# Mutating a nanobody against a protein adenylyltransferase

The target is a protein adenylyltransferase from Amycolatopsis endophytica, or possibly one domain of it.

Target sequence: MYEWASRTRTVNISKEQSTFCAWQFVDDEISAILAQLEQDRWLVGLNREKFVERLAHYYGEINARHPFREGNGRTQRAFLRQLAAAAGWRLDWSALNRDDNLTASRENFRTAGTGLLIRVLNPVVVRI

Starting nanobody, numbered sequentially along the chain: EVQLVESGGGLVQAGGSLRLSCVASGINIKNDRMAWYRQPPGNERDWVATIFLDATEYADSVKGRFTVSRDNAKNTLYLQMNSLEPEDTATYYCWDADSNIWGQGTLVTVSS

This is the structural model for those sequences.
Amino acid sequence: MYEWASRTRTVNISKEQSTFCAWQFVDDEISAILAQLEQDRWLVGLNREKFVERLAHYYGEINARHPFREGNGRTQRAFLRQLAAAAGWRLDWSALNRDDNLTASRENFRTAGTGLLIRVLNPVVVRI
Amino acid sequence: EVQLVESGGGLVQAGGSLRLSCVASGINIKNDRMAWYRQPPGNERDWVATIFLDATEYADSVKGRFTVSRDNAKNTLYLQMNSLEPEDTATYYCWDADSNIWGQGTLVTVSS
Repeated sequence: MYEWASRTRTVNISKEQSTFCAWQFVDDEISAILAQLEQDRWLVGLNREKFVERLAHYYGEINARHPFREGNGRTQRAFLRQLAAAAGWRLDWSALNRDDNLTASRENFRTAGTGLLIRVLNPVVVRI
Repeated sequence: EVQLVESGGGLVQAGGSLRLSCVASGINIKNDRMAWYRQPPGNERDWVATIFLDATEYADSVKGRFTVSRDNAKNTLYLQMNSLEPEDTATYYCWDADSNIWGQGTLVTVSS
């Protein structure tokens, strides 16, 4: 499992720019997502509605690129949990409905649309 | 500066095959989410197929009959349509989700 693919490391994003330099990337698709997040100020300073909207965007983009594969969703969830925590939110993944998530992720793959993903992620996002 | 140009449409008998092409210029489509849509006469535009990297998905109505693919060397997206039915009659559009650019469409008419 580990010899080919360098494991993408999740680091504490609440630390300054030096924390972000510690990340290891396995491909260009992850790097593109992280560059977009930097432009989005790591989702800091958003109200709940806007945070869920932007989180759904990145959740969908990661899923569509398959950098974490369905069988390796732990890495994706760990990364997003750290991102959310640094922005003042806790992600309760136990609130994610499995069938609704599958439907929403397929809609997102097909069309880049996030409407169903927002609905399925809304109960996942809790204020710290 | 980004253009998508579809071609390969035409009149075909039911049971026949066509291959549609969508040539992109101004962008490299290798890593883009690309899709085919179709608009039957007098109806709304319907999703047909999406390709992103090496993953593909298809509308239920075309599964097993249509195949989406791309040729990175030619910067071209393809839709291979087999076992065509009159219900497949539509204008087919190529779409690049990353740039939100549509082609002008190519008409496919399937006669019985």

All the structures and binding outcomes here are computed predictions, and none has been measured.

## A55R

The binder's Ala55, in CDR2, rests against the target's Phe109. What happens when it becomes a long, positively charged arginine?

By the model, the candidate is about as likely to bind as the starting design, which remains the incumbent. Arg55 keeps the Phe109 contact and adds a hydrogen bond to the backbone of the target's Ala64. There seems to be room for a large side chain here, but the added bond brings no evident gain.

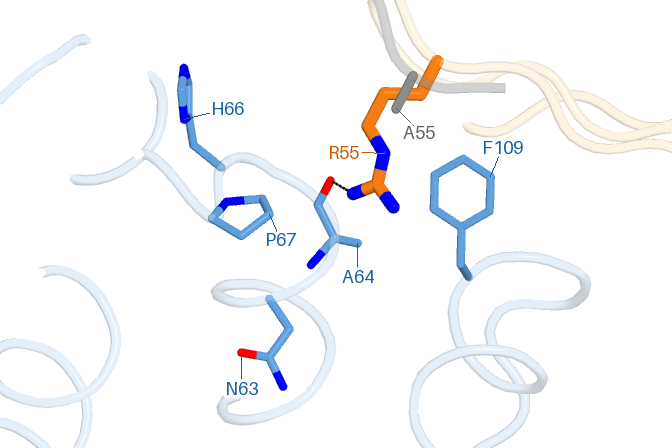
A55R is shown near the target's Ala64, Pro67 and Phe109, with the old side chain in gray, the new one in orange and target residues in blue. In every panel, a dashed line is a polar contact in that particular model; the description keeps to bonds found in a majority of the models.

## T50W

Thr50, also in the binder's CDR2, lies against the target's Phe109 and Arg110 and hydrogen-bonds to the Arg110 backbone. How does tryptophan fare in its place?

The model finds this candidate much less likely to bind, and the mutation is dropped. No reliable bound arrangement emerges. Threonine probably fits closely against the target's helix, and the large indole ring can reproduce neither its shape nor its hydroxyl group.

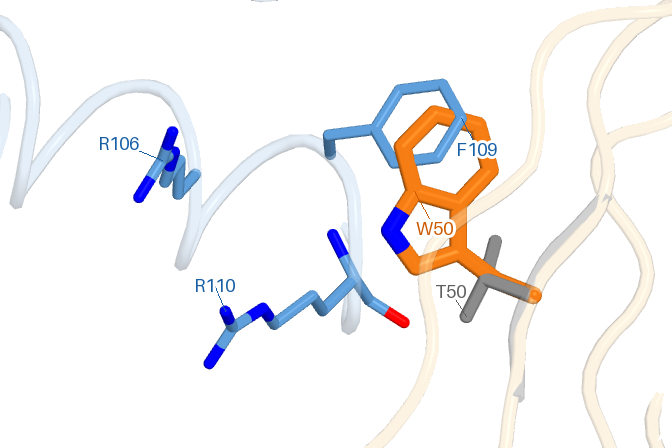
T50W is laid onto the earlier design's pose, beside the target's Arg106, Phe109 and Arg110.

## R33E

The binder's Arg33, in CDR1, forms a salt bridge with the target's Glu61, hydrogen-bonds to the Asn108 backbone and touches Ala112. It also sits near the target's positively charged Arg65. What does reversing its charge do?

Binding becomes far less likely in the model, so Arg33 stays. The candidate cannot be placed on the target with confidence. Glutamate would be expected to repel Glu61 and cannot donate a hydrogen bond to a backbone carbonyl, losses that presumably outweigh any attraction to Arg65.

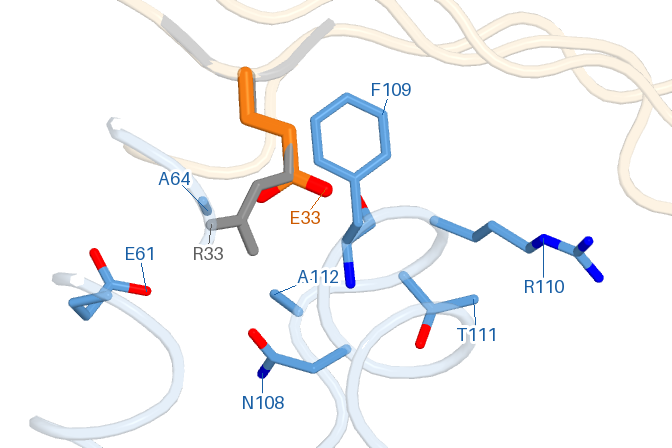
R33E is overlaid on the earlier pose, with the target's Glu61, Asn108 and Ala112 nearby.

## F52E

Phe52, in the binder's CDR2, nestles against the target's Ala64, Arg65 and Phe109. How does glutamate compare with the aromatic ring?

This candidate is much less likely to bind, by the model, and is set aside. Its position on the target is uncertain. Although Arg65 offers an opposite charge, alanine, phenylalanine and the carbon stem of arginine make a largely nonpolar surface, where burying a carboxylate is probably costly.

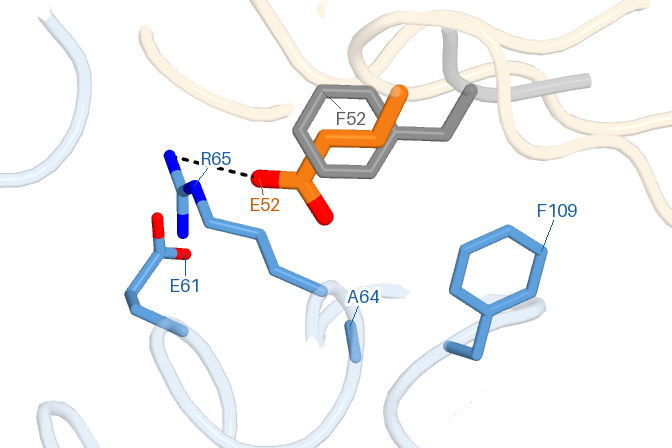
F52E is shown with the target's Glu61, Ala64, Arg65 and Phe109.

## A97S

The binder's Ala97, in CDR3, only grazes the target's Ala112. What follows from adding a hydroxyl group to make serine?

The model rates the candidate more likely to bind, and it becomes the incumbent. Ser97 still just brushes Ala112, while the binder's Arg33 moves its hydrogen bond from the backbone of the target's Asn108 to that of Phe109. A subtle repositioning may be involved, but the contacts at position 97 do not explain the gain.

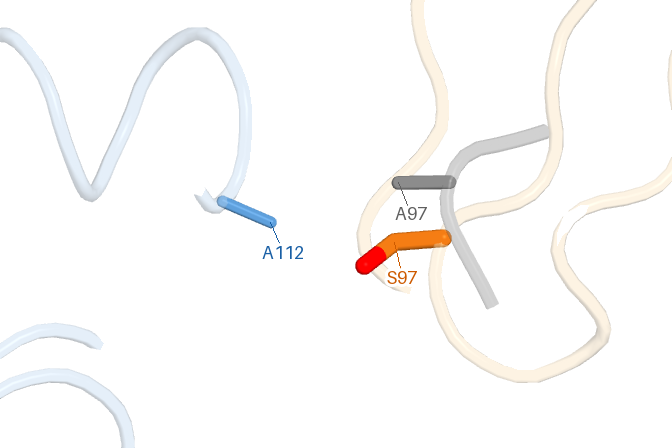
A97S is shown next to the target's Ala112.

## F52L

In the new incumbent, the binder's Phe52 still covers the target's Ala64, Arg65 and Phe109. What is the effect of leucine, which is smaller and also nonpolar?

With leucine, the design is more likely to bind according to the model, and F52L is carried forward alongside A97S. Leu52 touches the same target residues. Elsewhere, the binder's Asp98 gains a salt bridge with the target's Arg65, although the like-charged Arg33 of the binder also lies close to that residue. The patch appears not to need a ring, and a compact hydrocarbon side chain may let the surfaces settle together better.

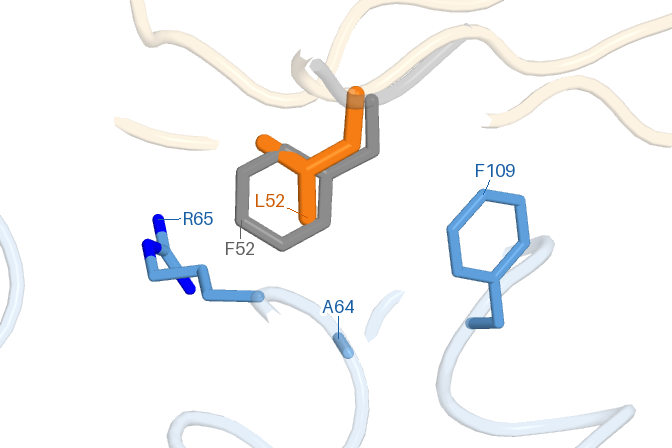
F52L is shown against the target's Ala64, Arg65 and Phe109.

## T50E

The binder's Thr50 touches the target's Phe109 and Arg110 and bonds to the latter's backbone. With that arginine so close, how does glutamate do?

The candidate is far less likely to bind in the model, and threonine is retained. The prediction settles on no trustworthy complex. Glutamate is probably too long for the space, and its carboxylate cannot donate a hydrogen bond as the threonine hydroxyl can. An opposite charge nearby does not guarantee a salt bridge.

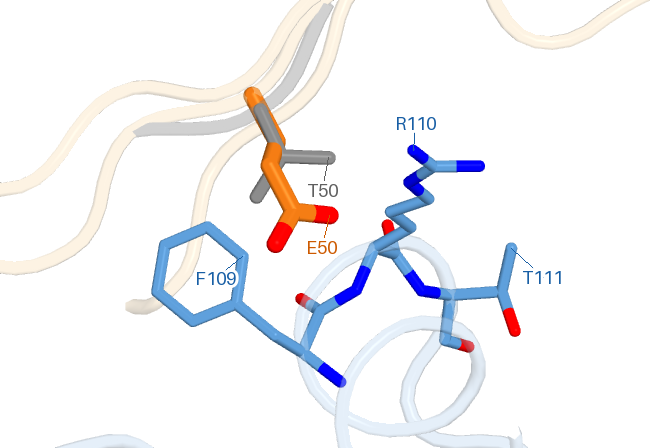
T50E is superimposed on the earlier pose, near the target's Phe109, Arg110 and Thr111.

## L52Q

The binder's Leu52 sits on the target's Ala64, Arg65 and Phe109. What changes with glutamine, which is similar in size and uncharged, but polar?

By the model, binding is much less likely, so Leu52 stays. Gln52 touches Ala64 and Phe109 but loses Arg65. The binder's Arg33 moves away from Arg65 and returns its hydrogen bond from the Phe109 backbone to Asn108. The binder's Trp95 now reaches the target's Ala112, and its Lys63 approaches the like-charged Arg106 of the target. The likely problem is an amide sitting on a nonpolar patch with no hydrogen bond to repay the loss of water.

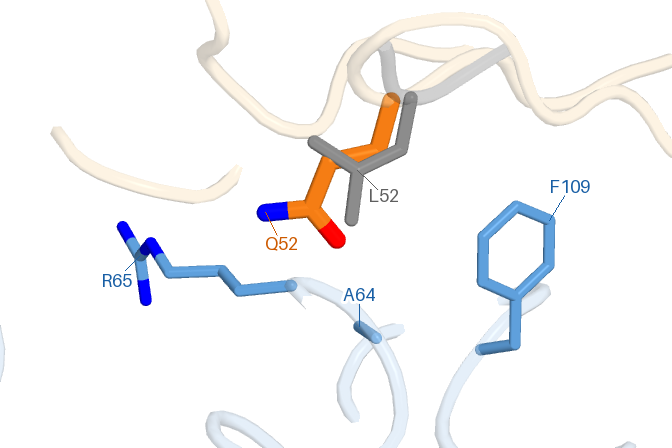
L52Q is shown beside the target's Ala64, Arg65 and Phe109.

## T50D

Aspartate is closer than glutamate to the size of the binder's Thr50. What happens when it takes over the spot against the target's Phe109 and Arg110?

The model makes this candidate much less likely to bind than the incumbent, and it is discarded. No dependable binding geometry is found. Since the shorter acid also fails, length alone seems insufficient as an explanation, and the charge or the missing hydroxyl probably matters too.

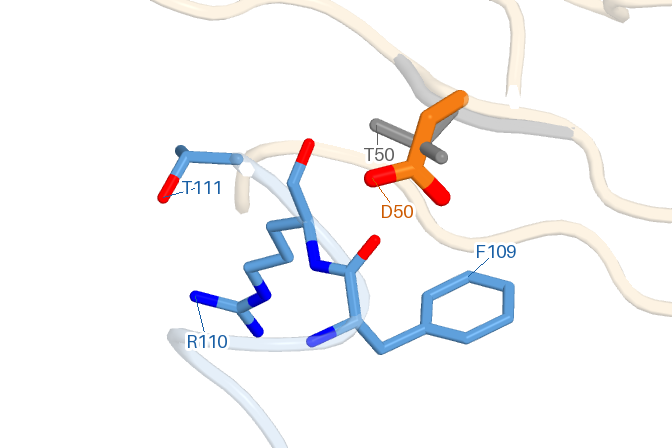
T50D is placed on the earlier pose, alongside the target's Phe109, Arg110 and Thr111.

## T50I

Isoleucine branches at the same carbon as threonine, with an ethyl group in place of the hydroxyl. How does it serve at binder position 50, where threonine touches the target's Phe109 and bonds to the Arg110 backbone?

It leaves the design far less likely to bind, by the model, and is not kept. The placement on the target is again uncertain. Branching and nonpolar surface are apparently not enough, which points to the hydroxyl's hydrogen bond, a very tight space, or both.

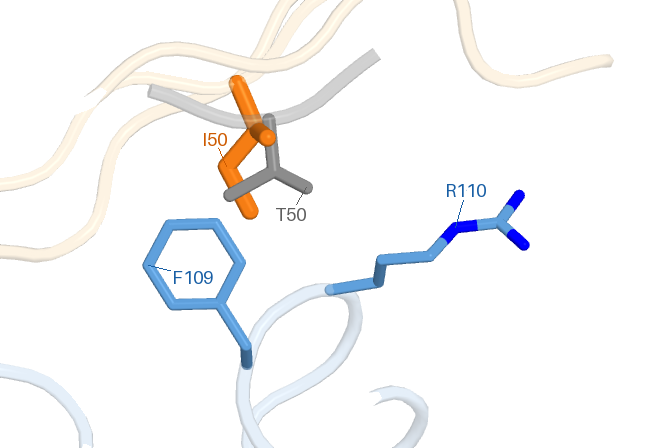
T50I is shown with the target's Phe109 and Arg110.

## L52N

Asparagine has roughly the outline of leucine but ends in an amide. What does it do in place of the binder's Leu52, against the target's Ala64, Arg65 and Phe109?

The modelled chance of binding falls sharply, and the incumbent stands. The candidate has no well-defined position on the target. Taken with glutamate and glutamine, this suggests that leucine's nonpolar character matters here and that its shape alone will not do.

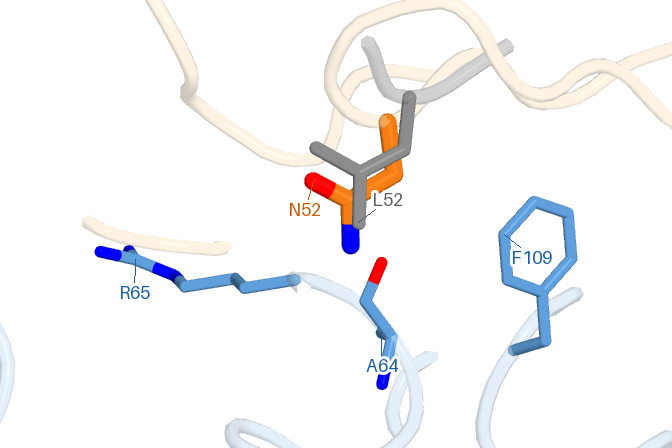
L52N is shown near the target's Ala64, Arg65 and Phe109.

## T50Y and L52F

The binder's Thr50 contacts the target's Phe109 and Arg110, and its Leu52 contacts Ala64, Arg65 and Phe109. What results from putting tyrosine at 50 while restoring phenylalanine at 52?

Together they make the candidate much less likely to bind in the model, and neither is adopted. No credible complex is predicted. The sequence differs from the earlier A97S incumbent only by Tyr50, which implicates that mutation. Tyrosine has a hydroxyl, but carries it on a bulky ring, probably far beyond where threonine holds its own.

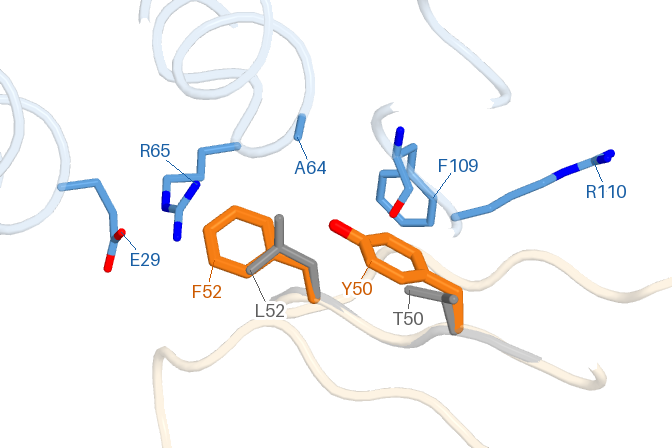
T50Y and L52F are laid onto the earlier pose, near the target's Ala64, Arg65, Phe109 and Arg110.

## R33D

In the incumbent, the binder's Arg33 pairs with the target's Glu61, bonds to the Phe109 backbone and touches Ala112, with Arg65 close by. How does the short, acidic aspartate compare?

The candidate is far less likely to bind, the model indicates, so arginine remains. As with glutamate, the prediction cannot confidently locate the nanobody on the target. Both results suggest that this position needs to complement Glu61 and reach the target's backbone, and neither acid is equipped for that.

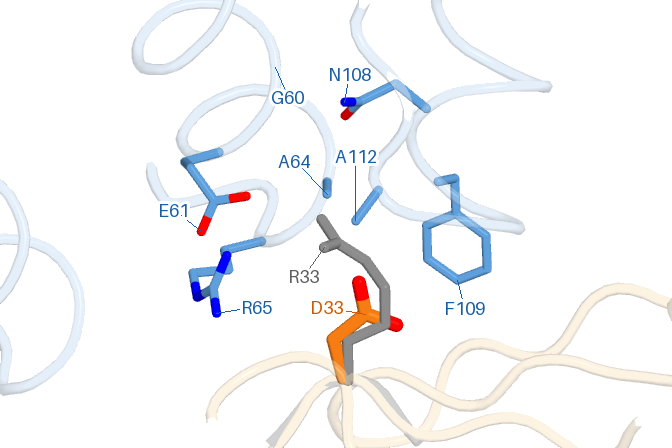
R33D is overlaid on the earlier pose, among the target's Glu61, Arg65, Phe109 and Ala112.

## N31R and A55R

The binder's Asn31, in CDR1, touches and hydrogen-bonds to the target's Glu29, while its Ala55 rests on Phe109. What happens when both become arginine?

By the model, the candidate is more likely to bind, and it takes over as the incumbent with both mutations. Arg31 stays against Glu29 and forms salt bridges with it and the target's Asp28. Arg55 bonds to the Ala64 backbone and lies against Pro67 and Phe109. The salt bridge from the binder's Asp98 to the target's Arg65 disappears.

Matching the acidic patch with a positive charge is a plausible source of the gain, given that A55R alone made little difference. However, that test used a different background, and N31R was not tried alone, so the credit belongs to the pair.

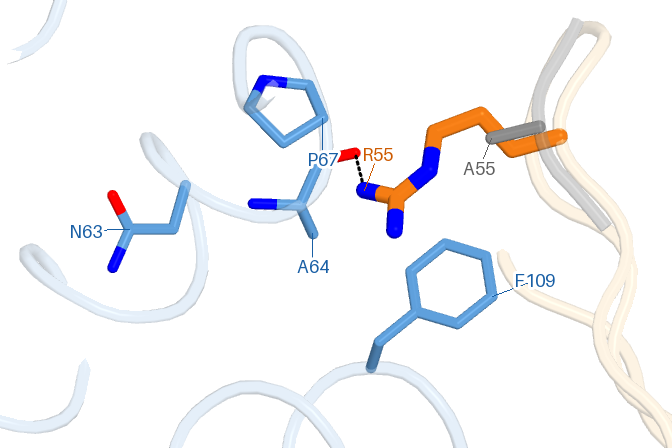
A55R is shown with the target's Asn63, Ala64, Pro67 and Phe109.

## E57Y

The binder's Glu57, in CDR2, touches the target's Phe109 and forms a salt bridge with Arg110. What comes of exchanging its charge for a tyrosine ring?

The model judges the candidate less likely to bind, and Glu57 is kept. Tyr57 lies against Arg110, but the salt bridge and the Phe109 contact are gone, and the binder's Arg55 leaves Pro67. The target's Arg65 gains a backbone hydrogen bond from the binder's Arg31 and recovers its salt bridge with Asp98. These additions apparently do not make up for the lost charge pairing and packing.

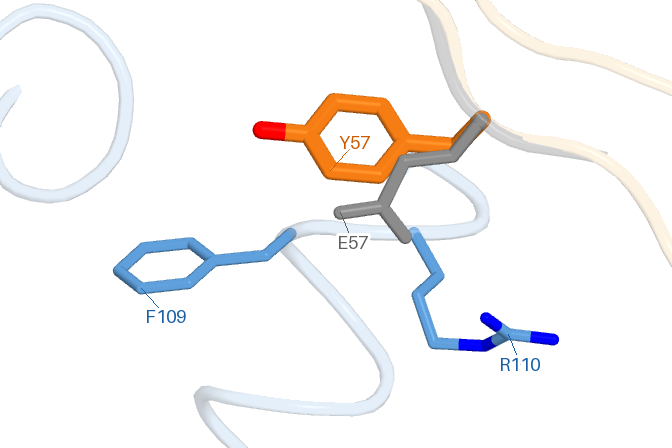
E57Y is shown near the target's Phe109 and Arg110, with the old binder laid onto the new pose.

## L52Y

The binder's Leu52 continues to cover the target's Ala64, Arg65 and Phe109. How does tyrosine, an aromatic ring with a polar tip, perform there?

Binding is less likely by the model, and the incumbent is unchanged. Tyr52 keeps Ala64 and Phe109, loses Arg65, and touches and hydrogen-bonds to the target's Glu61. The binder's Arg55 gains a hydrogen bond to the target's His66, and Arg33 is no longer close to Arg65. Meanwhile, the binder's Arg31 loses its Asp28 salt bridge and its packing on Glu29, and comes near the like-charged Arg65. The ring probably preserves some nonpolar contact, while its extra reach disturbs the neighboring pairings.

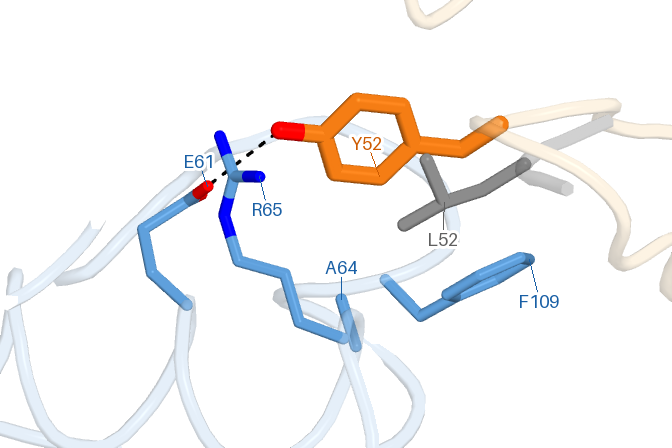
L52Y is shown among the target's Glu61, Ala64, Arg65 and Phe109.

## What this target wants from a binder

The best design carries N31R, F52L, A55R and A97S. By the model, it is far more likely to bind than the starting nanobody, and its interface is predicted with confidence.

Final sequence: EVQLVESGGGLVQAGGSLRLSCVASGINIKRDRMAWYRQPPGNERDWVATILLDRTEYADSVKGRFTVSRDNAKNTLYLQMNSLEPEDTATYYCWDSDSNIWGQGTLVTVSS

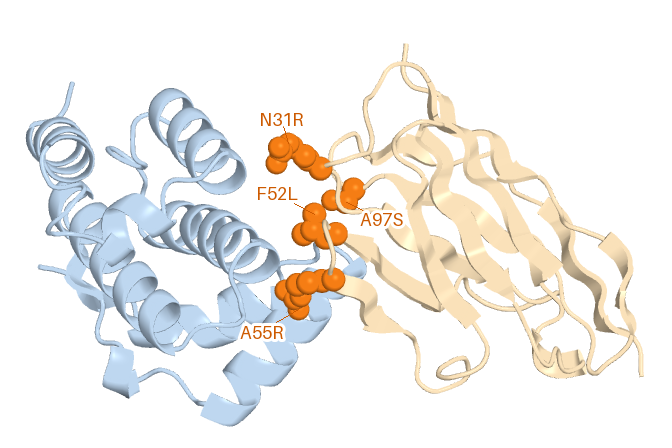
The whole final complex is shown with the target in pale blue, the binder in pale orange and the side chains that differ from the start as orange spheres.

The predictions favor a close fit around the target's helical Phe109 and Arg110. Binder position 50 wants threonine, small and able to hydrogen-bond to the Arg110 backbone; aromatic, acidic and isoleucine replacements all fare much worse. Position 52 wants a compact nonpolar side chain against Ala64, Arg65 and Phe109. Leucine does best and phenylalanine is workable, while tyrosine falls short of leucine, and amides and glutamate are best avoided.

Around this core, the predictions favor complementary charges: the binder's Arg33 facing the target's Glu61, and its Glu57 facing Arg110. Acids at 33 are strongly disfavored despite the nearby Arg65, and tyrosine at 57 is a poorer match than glutamate. Arg31, facing Asp28 and Glu29, is favored together with Arg55, which reaches the Ala64 backbone and Pro67. Serine is preferred to alanine at 97, for reasons that remain unclear.

The binder's Trp47 on Arg110, Leu53 on Glu29 and Arg65, and Trp95 on Thr111 complete the modelled interface, though their importance is untested. Overall, the predictions favor keeping the snug core and its charge partners, and avoiding mutations that give these up for a new contact.